Side-chain swaps in a minibinder against phage tail protein X

The target was phage tail protein X from Desulfovibrio.

Target sequence: MAAKTYRTVQGDAWDSIAYKLWAKEHFMHYLMAANPAHLDILVFTAGIELSVPALPVSSTTTEGLPPWMQ

Starting binder sequence: SDEFLEIILKALKTGNAKNLKNFARAFLYYLEDTPDLEDEEAIEEIIEKFEKNLPGENKKILKKIKKIYKEKKKKS

Predicted complex (target, then binder):
């Protein structure tokens, strides 16, 4: 499977992107660790592609999961 | 992971003051998410750099970082 990416929009931040991806801004440290080249960015411009890492915790929440993972 | 600590230390050494708030928040969340802290020397160095460089408006975050670290250190 190809690695997942997220393309930023104007005004994105590390915490807001983590919330969009995982419903938890708390996970922003995983996103930052996967994207060390962009750590100097405070507020993103549109069109930056970030690598979205697989989280080490299980995906036990059914909210936002694909139907086949219920 | 241990890679996160190396990344944070490297970023702090380059002196990007504009992003220190995000580094401190990310570091706090890392400490909360890591059940067993193994690299205490790196963590203590990061805390020292935040003490020297974080603006006073972010001192609440630093207090939380120190509290969690002291609590987890006592369990090791």
């Amino acid at each position: 499977m190809a690695a997942k990416t997220y393309r930023t929009v104007q005004g994105d931040a590390w915490d807001s992107i983590a919330y969009k991806l995982w419903a938890k801004e708390h996970f922003m440290h995983y996103l930052m660790a996967a994207n060390p080249a962009h750590l100097d960015i405070l507020v993103f411009t549109a069109g930056i592609e970030l690598s979205v890492p697989a989280l080490p915790v299980s995906s036990t929440t059914t909210e936002g999961l694909p139907p086949w993972m219920q | 992971s241990d890679e996160f600590l190396e990344i944070i230390l490297k970023a702090l050494k380059t002196g990007n003051a504009k992003n220190l708030k995000n580094f401190a928040r990310a570091f706090l969340y890392y400490l909360e998410d890591t059940p067993d802290l193994e690299d205490e020397e790196a963590i203590e160095e990061i805390i020292e750099k935040f003490e020297k460089n974080l603006p006073g408006e972010n001192k609440k975050i630093l207090k939380k970082i120190k509290k969690i670290y002291k609590e987890k250190k006592k369990k090791s």

Every structure and outcome described here was computed, and none was measured.

Trial 1. The binder took two swaps, Ile7 to Asp in helix 1 and Tyr30 to Trp in helix 2. Ile7 had rested against the target's Ala33, Pro36 and Leu39, and Tyr30 against its His29. The variant scored above the starting design and became the parent sequence. Asp7 kept only Pro36, Trp30 stayed on His29, and the binder's Arg25 gained a salt bridge to target Glu25. The broader indole ring may have covered the histidine better, but neither swap was tested alone.

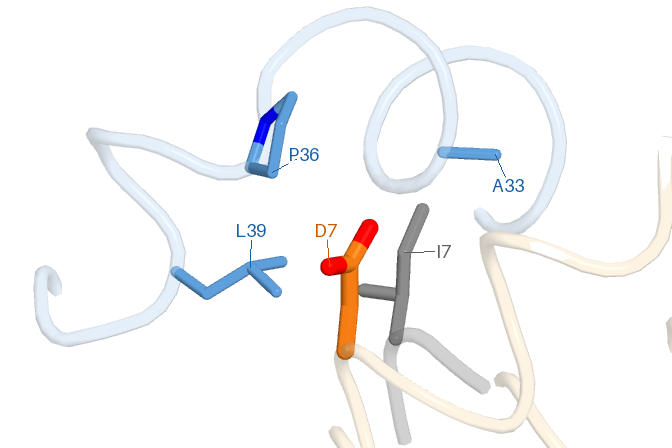
Ile7 to Asp, with the old side chain in gray, the new one in orange and target Ala33, Pro36 and Leu39 in blue. Only one of the repeated predictions is pictured each time, with dashes for its possible hydrogen bonds; the text follows the consensus of the predictions, so the two can differ.

Trial 2. Phe4 to Leu replaced a helix 1 ring that lay against target His29 and Ala33. The result was inferior by the score and was dropped. Leucine only grazed those two residues, which suggested that the position needed the reach or flat face of the ring as well as its hydrophobicity.

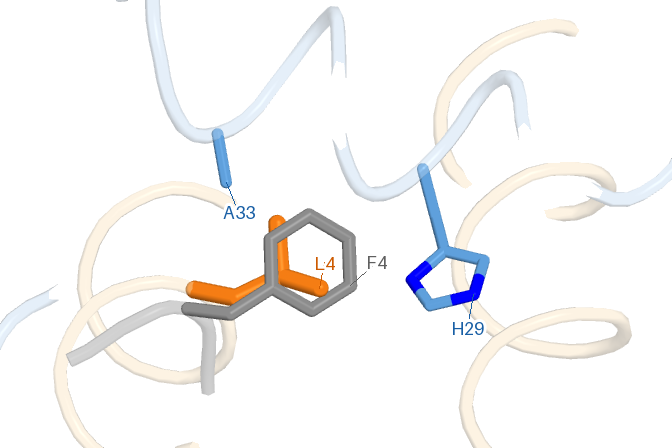
Phe4 to Leu beside target His29 and Ala33, with the old binder laid onto the new pose.

Trial 3. Asn22 to Asp and Asp33 to Leu both fell in helix 2. Asn22 had touched target Met28, while Asp33 had hydrogen-bonded to target His26 and His29. The pair scored far below the parent sequence. The variant could not be placed reliably on the target, so its contacts were unknown. Leucine's side chain cannot hydrogen-bond to histidine, and a new charge beside methionine may also have been costly.

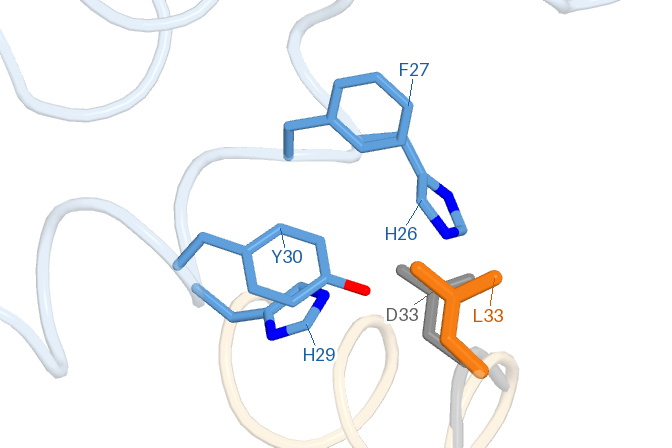
Asp33 to Leu near target His26, Phe27, His29 and Tyr30, with the variant laid onto the earlier pose.

Trial 4. Phe23 to Leu and Ala26 to Met altered the middle of helix 2. Phe23 had covered target Met32 and Leu39, and Ala26 had nestled against target Met28, His29 and Met32. By the score, this design was inferior. Leu23 held no lasting contact, while Met26 left Met28 and spread over His29, Met32, Ala33 and Leu39. Added bulk at one position apparently did not replace the ring removed from the other.

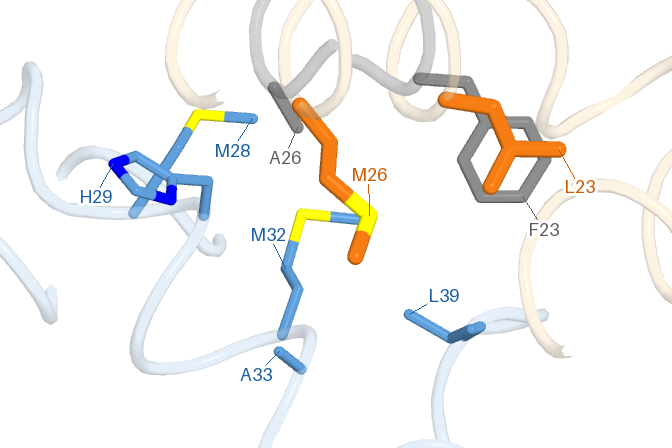
Ala26 to Met and Phe23 to Leu, with target Met28, His29, Met32, Ala33 and Leu39.

Trial 5. Asn19 to Met removed a helix 2 amide that hydrogen-bonded to the target backbone at Leu39 and Ile41 and touched Leu42. The swap scored above the parent sequence and was carried forward. Met19 lay against target Leu39 and Asp40, and the binder's Lys18, Lys21 and Asn22 gained contacts with target Asp40, Leu42 and Trp14, respectively. A flexible nonpolar chain probably seated the helix better along this largely hydrophobic loop, although binder Arg25 lost its salt bridge to target Asp15.

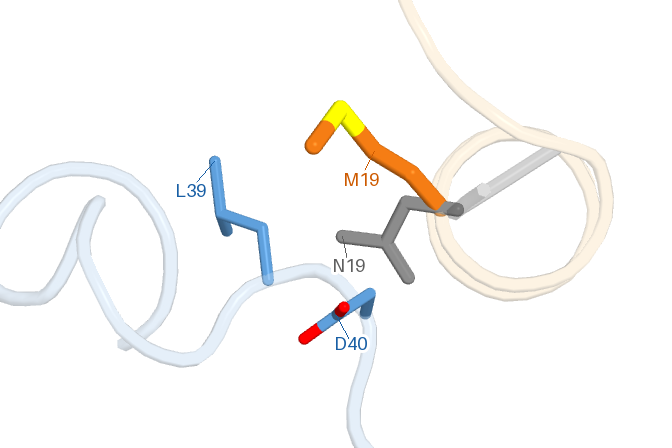
Asn19 to Met beside target Leu39 and Asp40, with the old binder laid onto the new pose.

Trial 6. Lys18 to Glu, Trp30 to Met and Ser76 to Asn came together. In helix 2, Lys18 had touched target Asp40 and Leu42, and Trp30 target His29; the terminal Ser76 had no steady partner. The variant was far inferior by the score. Glu18 kept only Leu42, Met30 still met His29, and binder Asn22 lost target Trp14 and its bond to the Leu39 backbone. Repulsion from Asp40 and loss of the indole were both plausible causes.

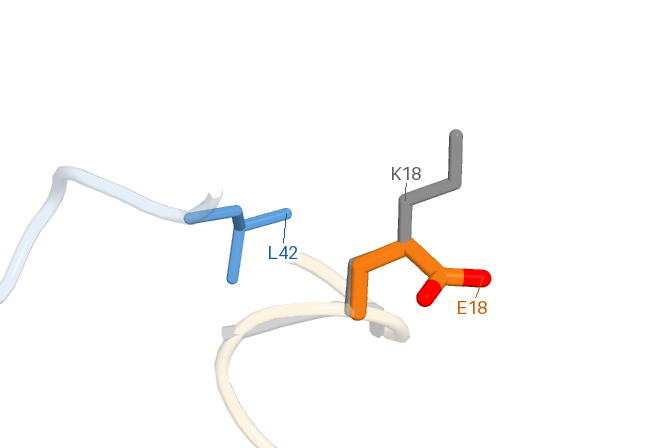
Lys18 to Glu beside target Leu42, with the old binder laid onto the new pose.

Trial 7. Lys21 to Arg changed a helix 2 residue that leaned on target Leu42, and Asp36 to His changed a loop residue outside the interface. The design scored about level with the parent sequence, which was retained. Arg21 kept the Leu42 contact, as might be expected of another long, basic side chain. Binder Arg25 regained its salt bridge to target Asp15 without evident benefit.

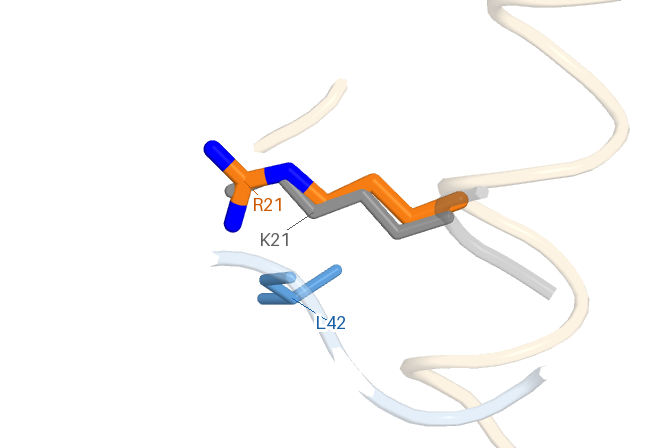
Lys21 to Arg beside target Leu42.

Trial 8. Lys52 to Arg involved a helix 3 position with no regular target contact. The score was essentially unchanged, and the swap was not kept. Arginine likewise found no partner, and preserving the charge away from the interface presumably disturbed little.

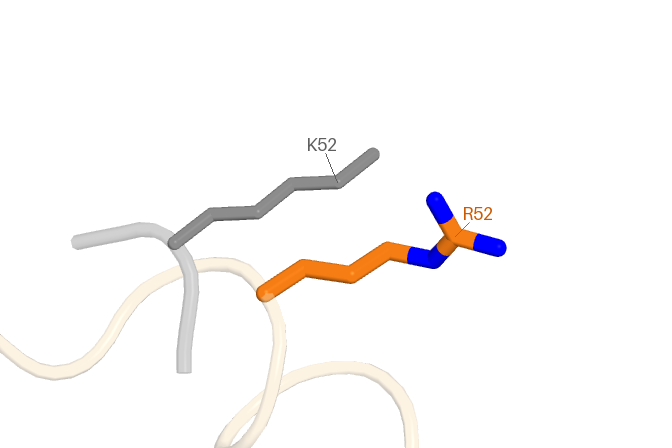
Lys52 to Arg, with no target residue close enough to be drawn.

Trial 9. Lys10 to Arg in helix 1 accompanied Asn22 to Met. Lys10 had no steady partner, whereas Asn22 had touched target Trp14 and hydrogen-bonded to the backbone of target Leu39 and Ile41. Together they scored below the parent sequence. Arg10 remained unengaged, and Met22 touched target Trp14 and Leu42 but made neither hydrogen bond. Losing the amide was the likelier cause, though the trial did not isolate it.

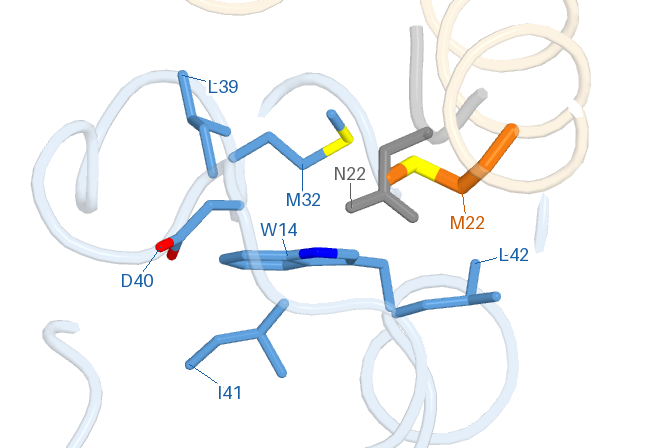
Asn22 to Met among target Trp14, Met32, Leu39, Asp40, Ile41 and Leu42.

Trial 10. Lys10 to Arg was combined with Lys18 to Glu and Trp30 to Met. Lys10 had been free of the target, Lys18 had met its Asp40 and Leu42, and Trp30 its His29. This combination scored far below the parent sequence. The pose shifted, with Glu18 touching only Leu42, Met30 on His29 and Arg10 still free. The two swaps shared with trial 6 were probably responsible, but their effects could not be separated.

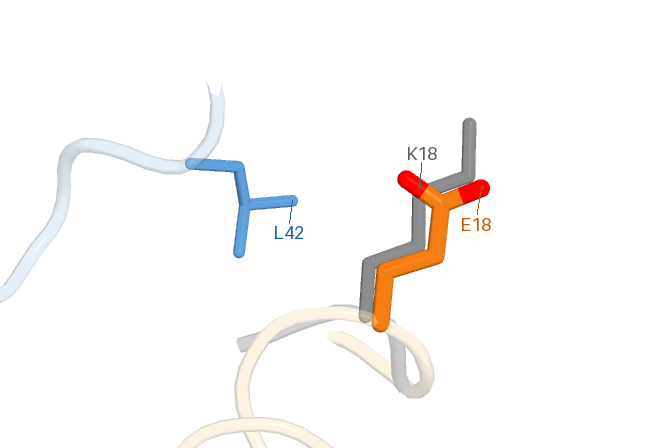
Lys18 to Glu near target Leu42, with the old binder superimposed on the new pose.

Trial 11. Phe23 to Leu was now made alone, removing the ring that covered target Met32 and Leu39. It proved inferior by the score. Leu23 merely brushed Met32, and the contacts that binder Lys18, Lys21 and Asn22 had gained in trial 5 disappeared. The larger ring seemed to fill this hydrophobic patch and steady the neighbouring turn of helix.

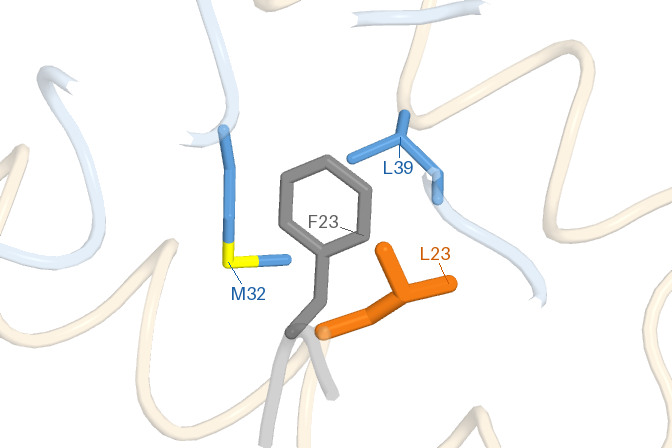
Phe23 to Leu beside target Met32 and Leu39.

Trial 12. Leu5 to Val shortened a helix 1 residue that had no persistent contact with the target. The variant scored below the parent sequence. Val5 had no such contact either, so the interface did not explain the result. Valine's β-branched side chain suits helices less well and may have unsettled the binder's own fold.

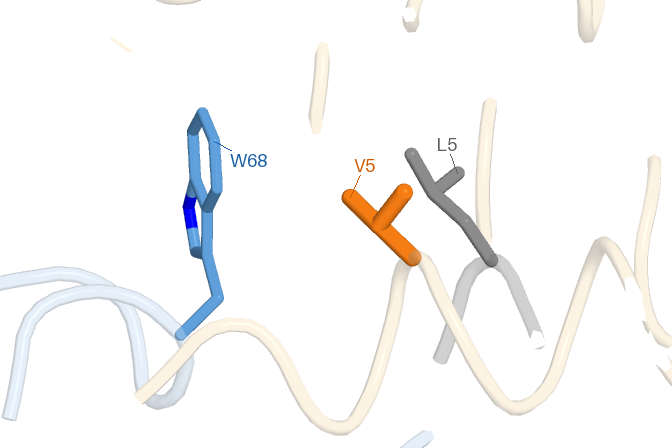
Leu5 to Val, shown with target Trp68.

Trial 13. Lys18 to Arg preserved the positive charge lying against target Asp40 and Leu42. By the score, the swap was inferior. Yet Arg18 kept both contacts and added a salt bridge and a backbone hydrogen bond to Asp40. These contacts did not account for the decline, a reminder that extra polar bonds in a model need not improve predicted binding.

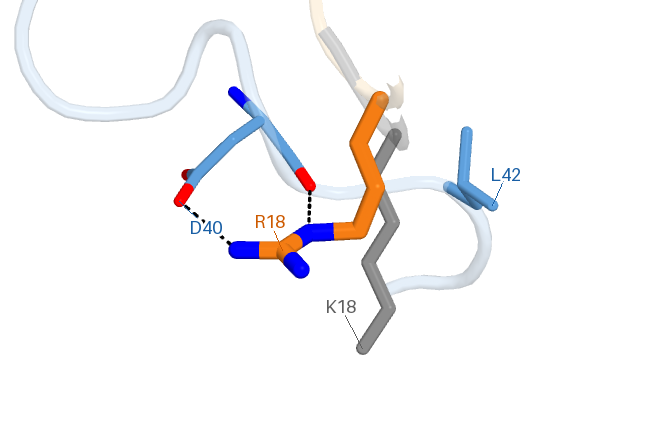
Lys18 to Arg beside target Asp40 and Leu42.

Trial 14. Ala26 to Asp put a carboxylate where a methyl group had sat against target Met28. The design scored far below the parent sequence, and no dependable pose emerged. The likely reason was the cost of stripping water from a charge and pressing it against a nonpolar surface in the middle of the interface.

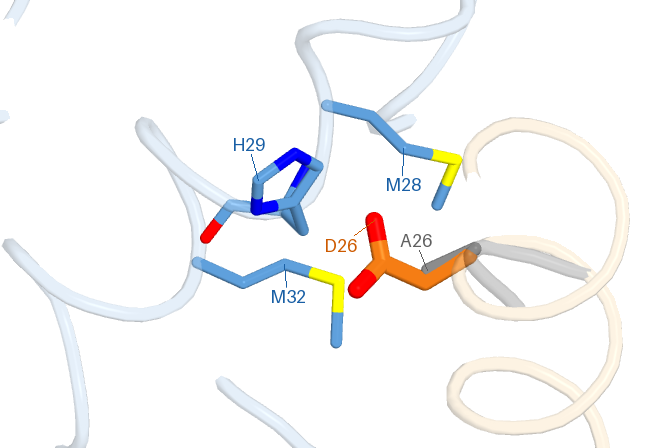
Ala26 to Asp near target Met28, His29 and Met32, with the variant laid onto the earlier pose.

Trial 15. Asn22 to Lys was paired with Tyr29 to Arg in helix 2. Asn22 had engaged target Trp14 and the Leu39 and Ile41 backbone; Tyr29 had hydrogen-bonded to target Asp15 and lain against Glu25, His26 and Met28. The pair was far inferior by the score. The binder adopted a different pose, with Lys22 forming salt bridges to Asp15 and Glu25 and Arg29 touching target His29. Charge pairing apparently could not substitute for the fit of the amide and the ring.

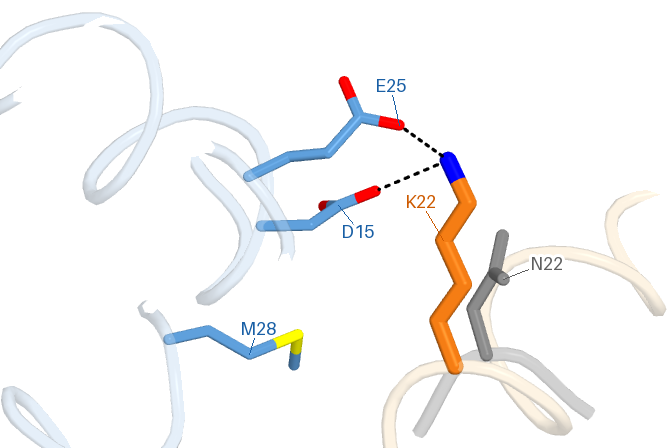
Asn22 to Lys near target Asp15, Glu25 and Met28, with the old binder laid onto the new pose.

Trial 16. The swaps were Phe4 to Asn, Lys18 to Gly and Tyr29 to Phe. On the target, Phe4 had touched His29, Lys18 had touched Asp40 and Leu42, and Tyr29 had hydrogen-bonded to Asp15. The variant scored far below the parent sequence. In a shifted pose, Asn4 met target Trp68 and Gln70, Gly18 scarcely reached the target loop, and Phe29 kept most of the ring's contacts without the hydrogen bond. Any of the three swaps could have contributed.

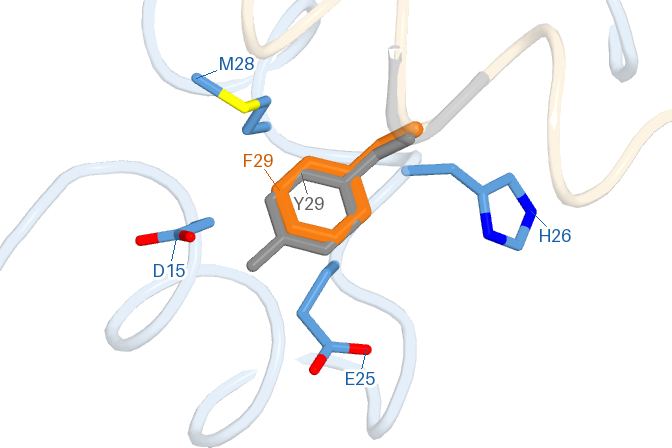
Tyr29 to Phe among target Asp15, Glu25, His26 and Met28, with the old binder laid onto the new pose.

Trial 17. Pro35 to Glu in a loop, Asn53 to Lys in helix 3 and Ile61 to Leu in helix 4 replaced residues with no steady target contact. The design was superior by the score and became the parent sequence. The new residues also stayed out of the interface. Binder Arg25 recovered its salt bridge to target Asp15, but that had happened without benefit in trial 7, so contacts explained little. Lysine and leucine favor helices more than the residues they replaced and may have firmed the fold.

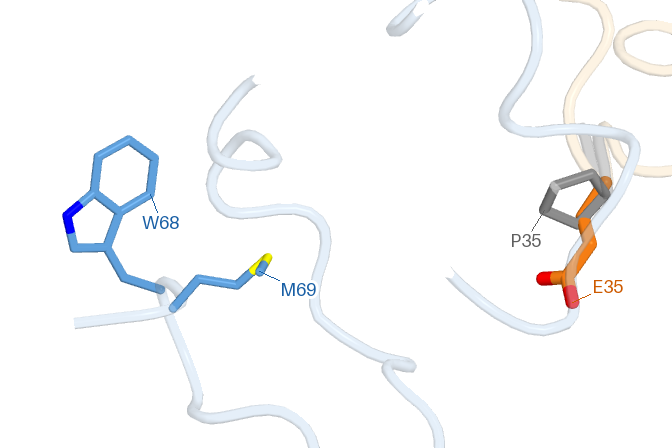
Pro35 to Glu, shown with target Trp68 and Met69.

Trial 18. Lys18 to Tyr, Arg25 to Leu and Asp33 to Arg spanned helix 2. Lys18 had touched target Asp40 and Leu42, Arg25 had paired with target Asp15, and Asp33 had hydrogen-bonded to target His26. The result scored far below the parent sequence and gave no trustworthy pose. Changing three charged contacts at once probably spoiled the match to the target, although no single swap could be blamed.

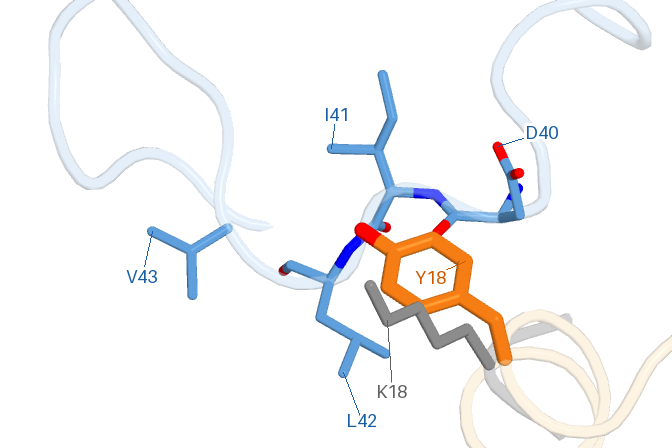
Lys18 to Tyr near target Asp40, Ile41, Leu42 and Val43, with the variant laid onto the earlier pose.

The best design came from trial 17. It carried Ile7 to Asp, Asn19 to Met, Tyr30 to Trp, Pro35 to Glu, Asn53 to Lys and Ile61 to Leu, scored far above the starting design, and had a confidently predicted interface.

Final binder sequence: SDEFLEDILKALKTGNAKMLKNFARAFLYWLEDTEDLEDEEAIEEIIEKFEKKLPGENKKLLKKIKKIYKEKKKKS

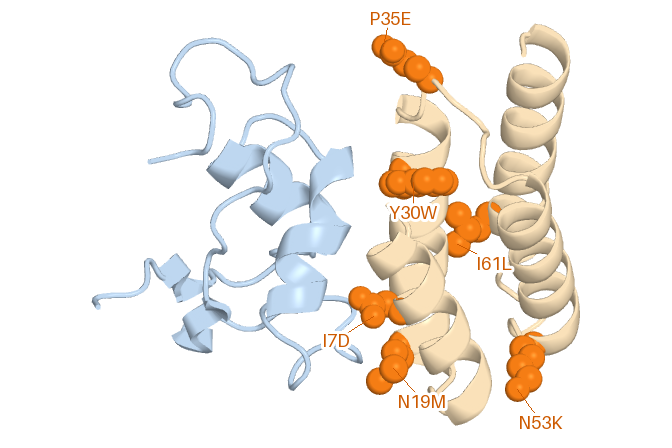
The final complex, with the target in pale blue, the binder in pale orange and side chains that differ from the start as orange spheres.

The predictions favored a binder whose helix 2 carried nearly the whole interface. At one end, Lys18, Met19 and Lys21 lined the target loop from Leu39 to Leu42, while the amide of Asn22 bonded to its backbone. Nonpolar methionine was preferred to asparagine at position 19 and lysine to arginine at 18, whereas 21 appeared to accept either basic residue. In the middle, the models favored an aromatic Phe23 over target Met32 and Leu39 and a small, uncharged Ala26 against target Met28. Further along, Arg25 and Tyr29 engaged target Asp15, Asp33 bonded to target His26, and the rings of Trp30 and of Phe4 from helix 1 met target His29. Support for binder positions 21, 22, 25, 29, 30 and 33 came only from combined swaps.

The predictions disfavored aspartate at binder position 26, leucine in place of the rings at 4 and 23, and valine at 5. They also disfavored combinations that put an acid at 18 while removing Trp30, or that gave up the hydrogen bonds of Asn22, Tyr29 or Asp33. Overall, they favored close nonpolar fit and a few well-placed hydrogen bonds over added salt bridges, probably helped by helix-forming residues away from the interface.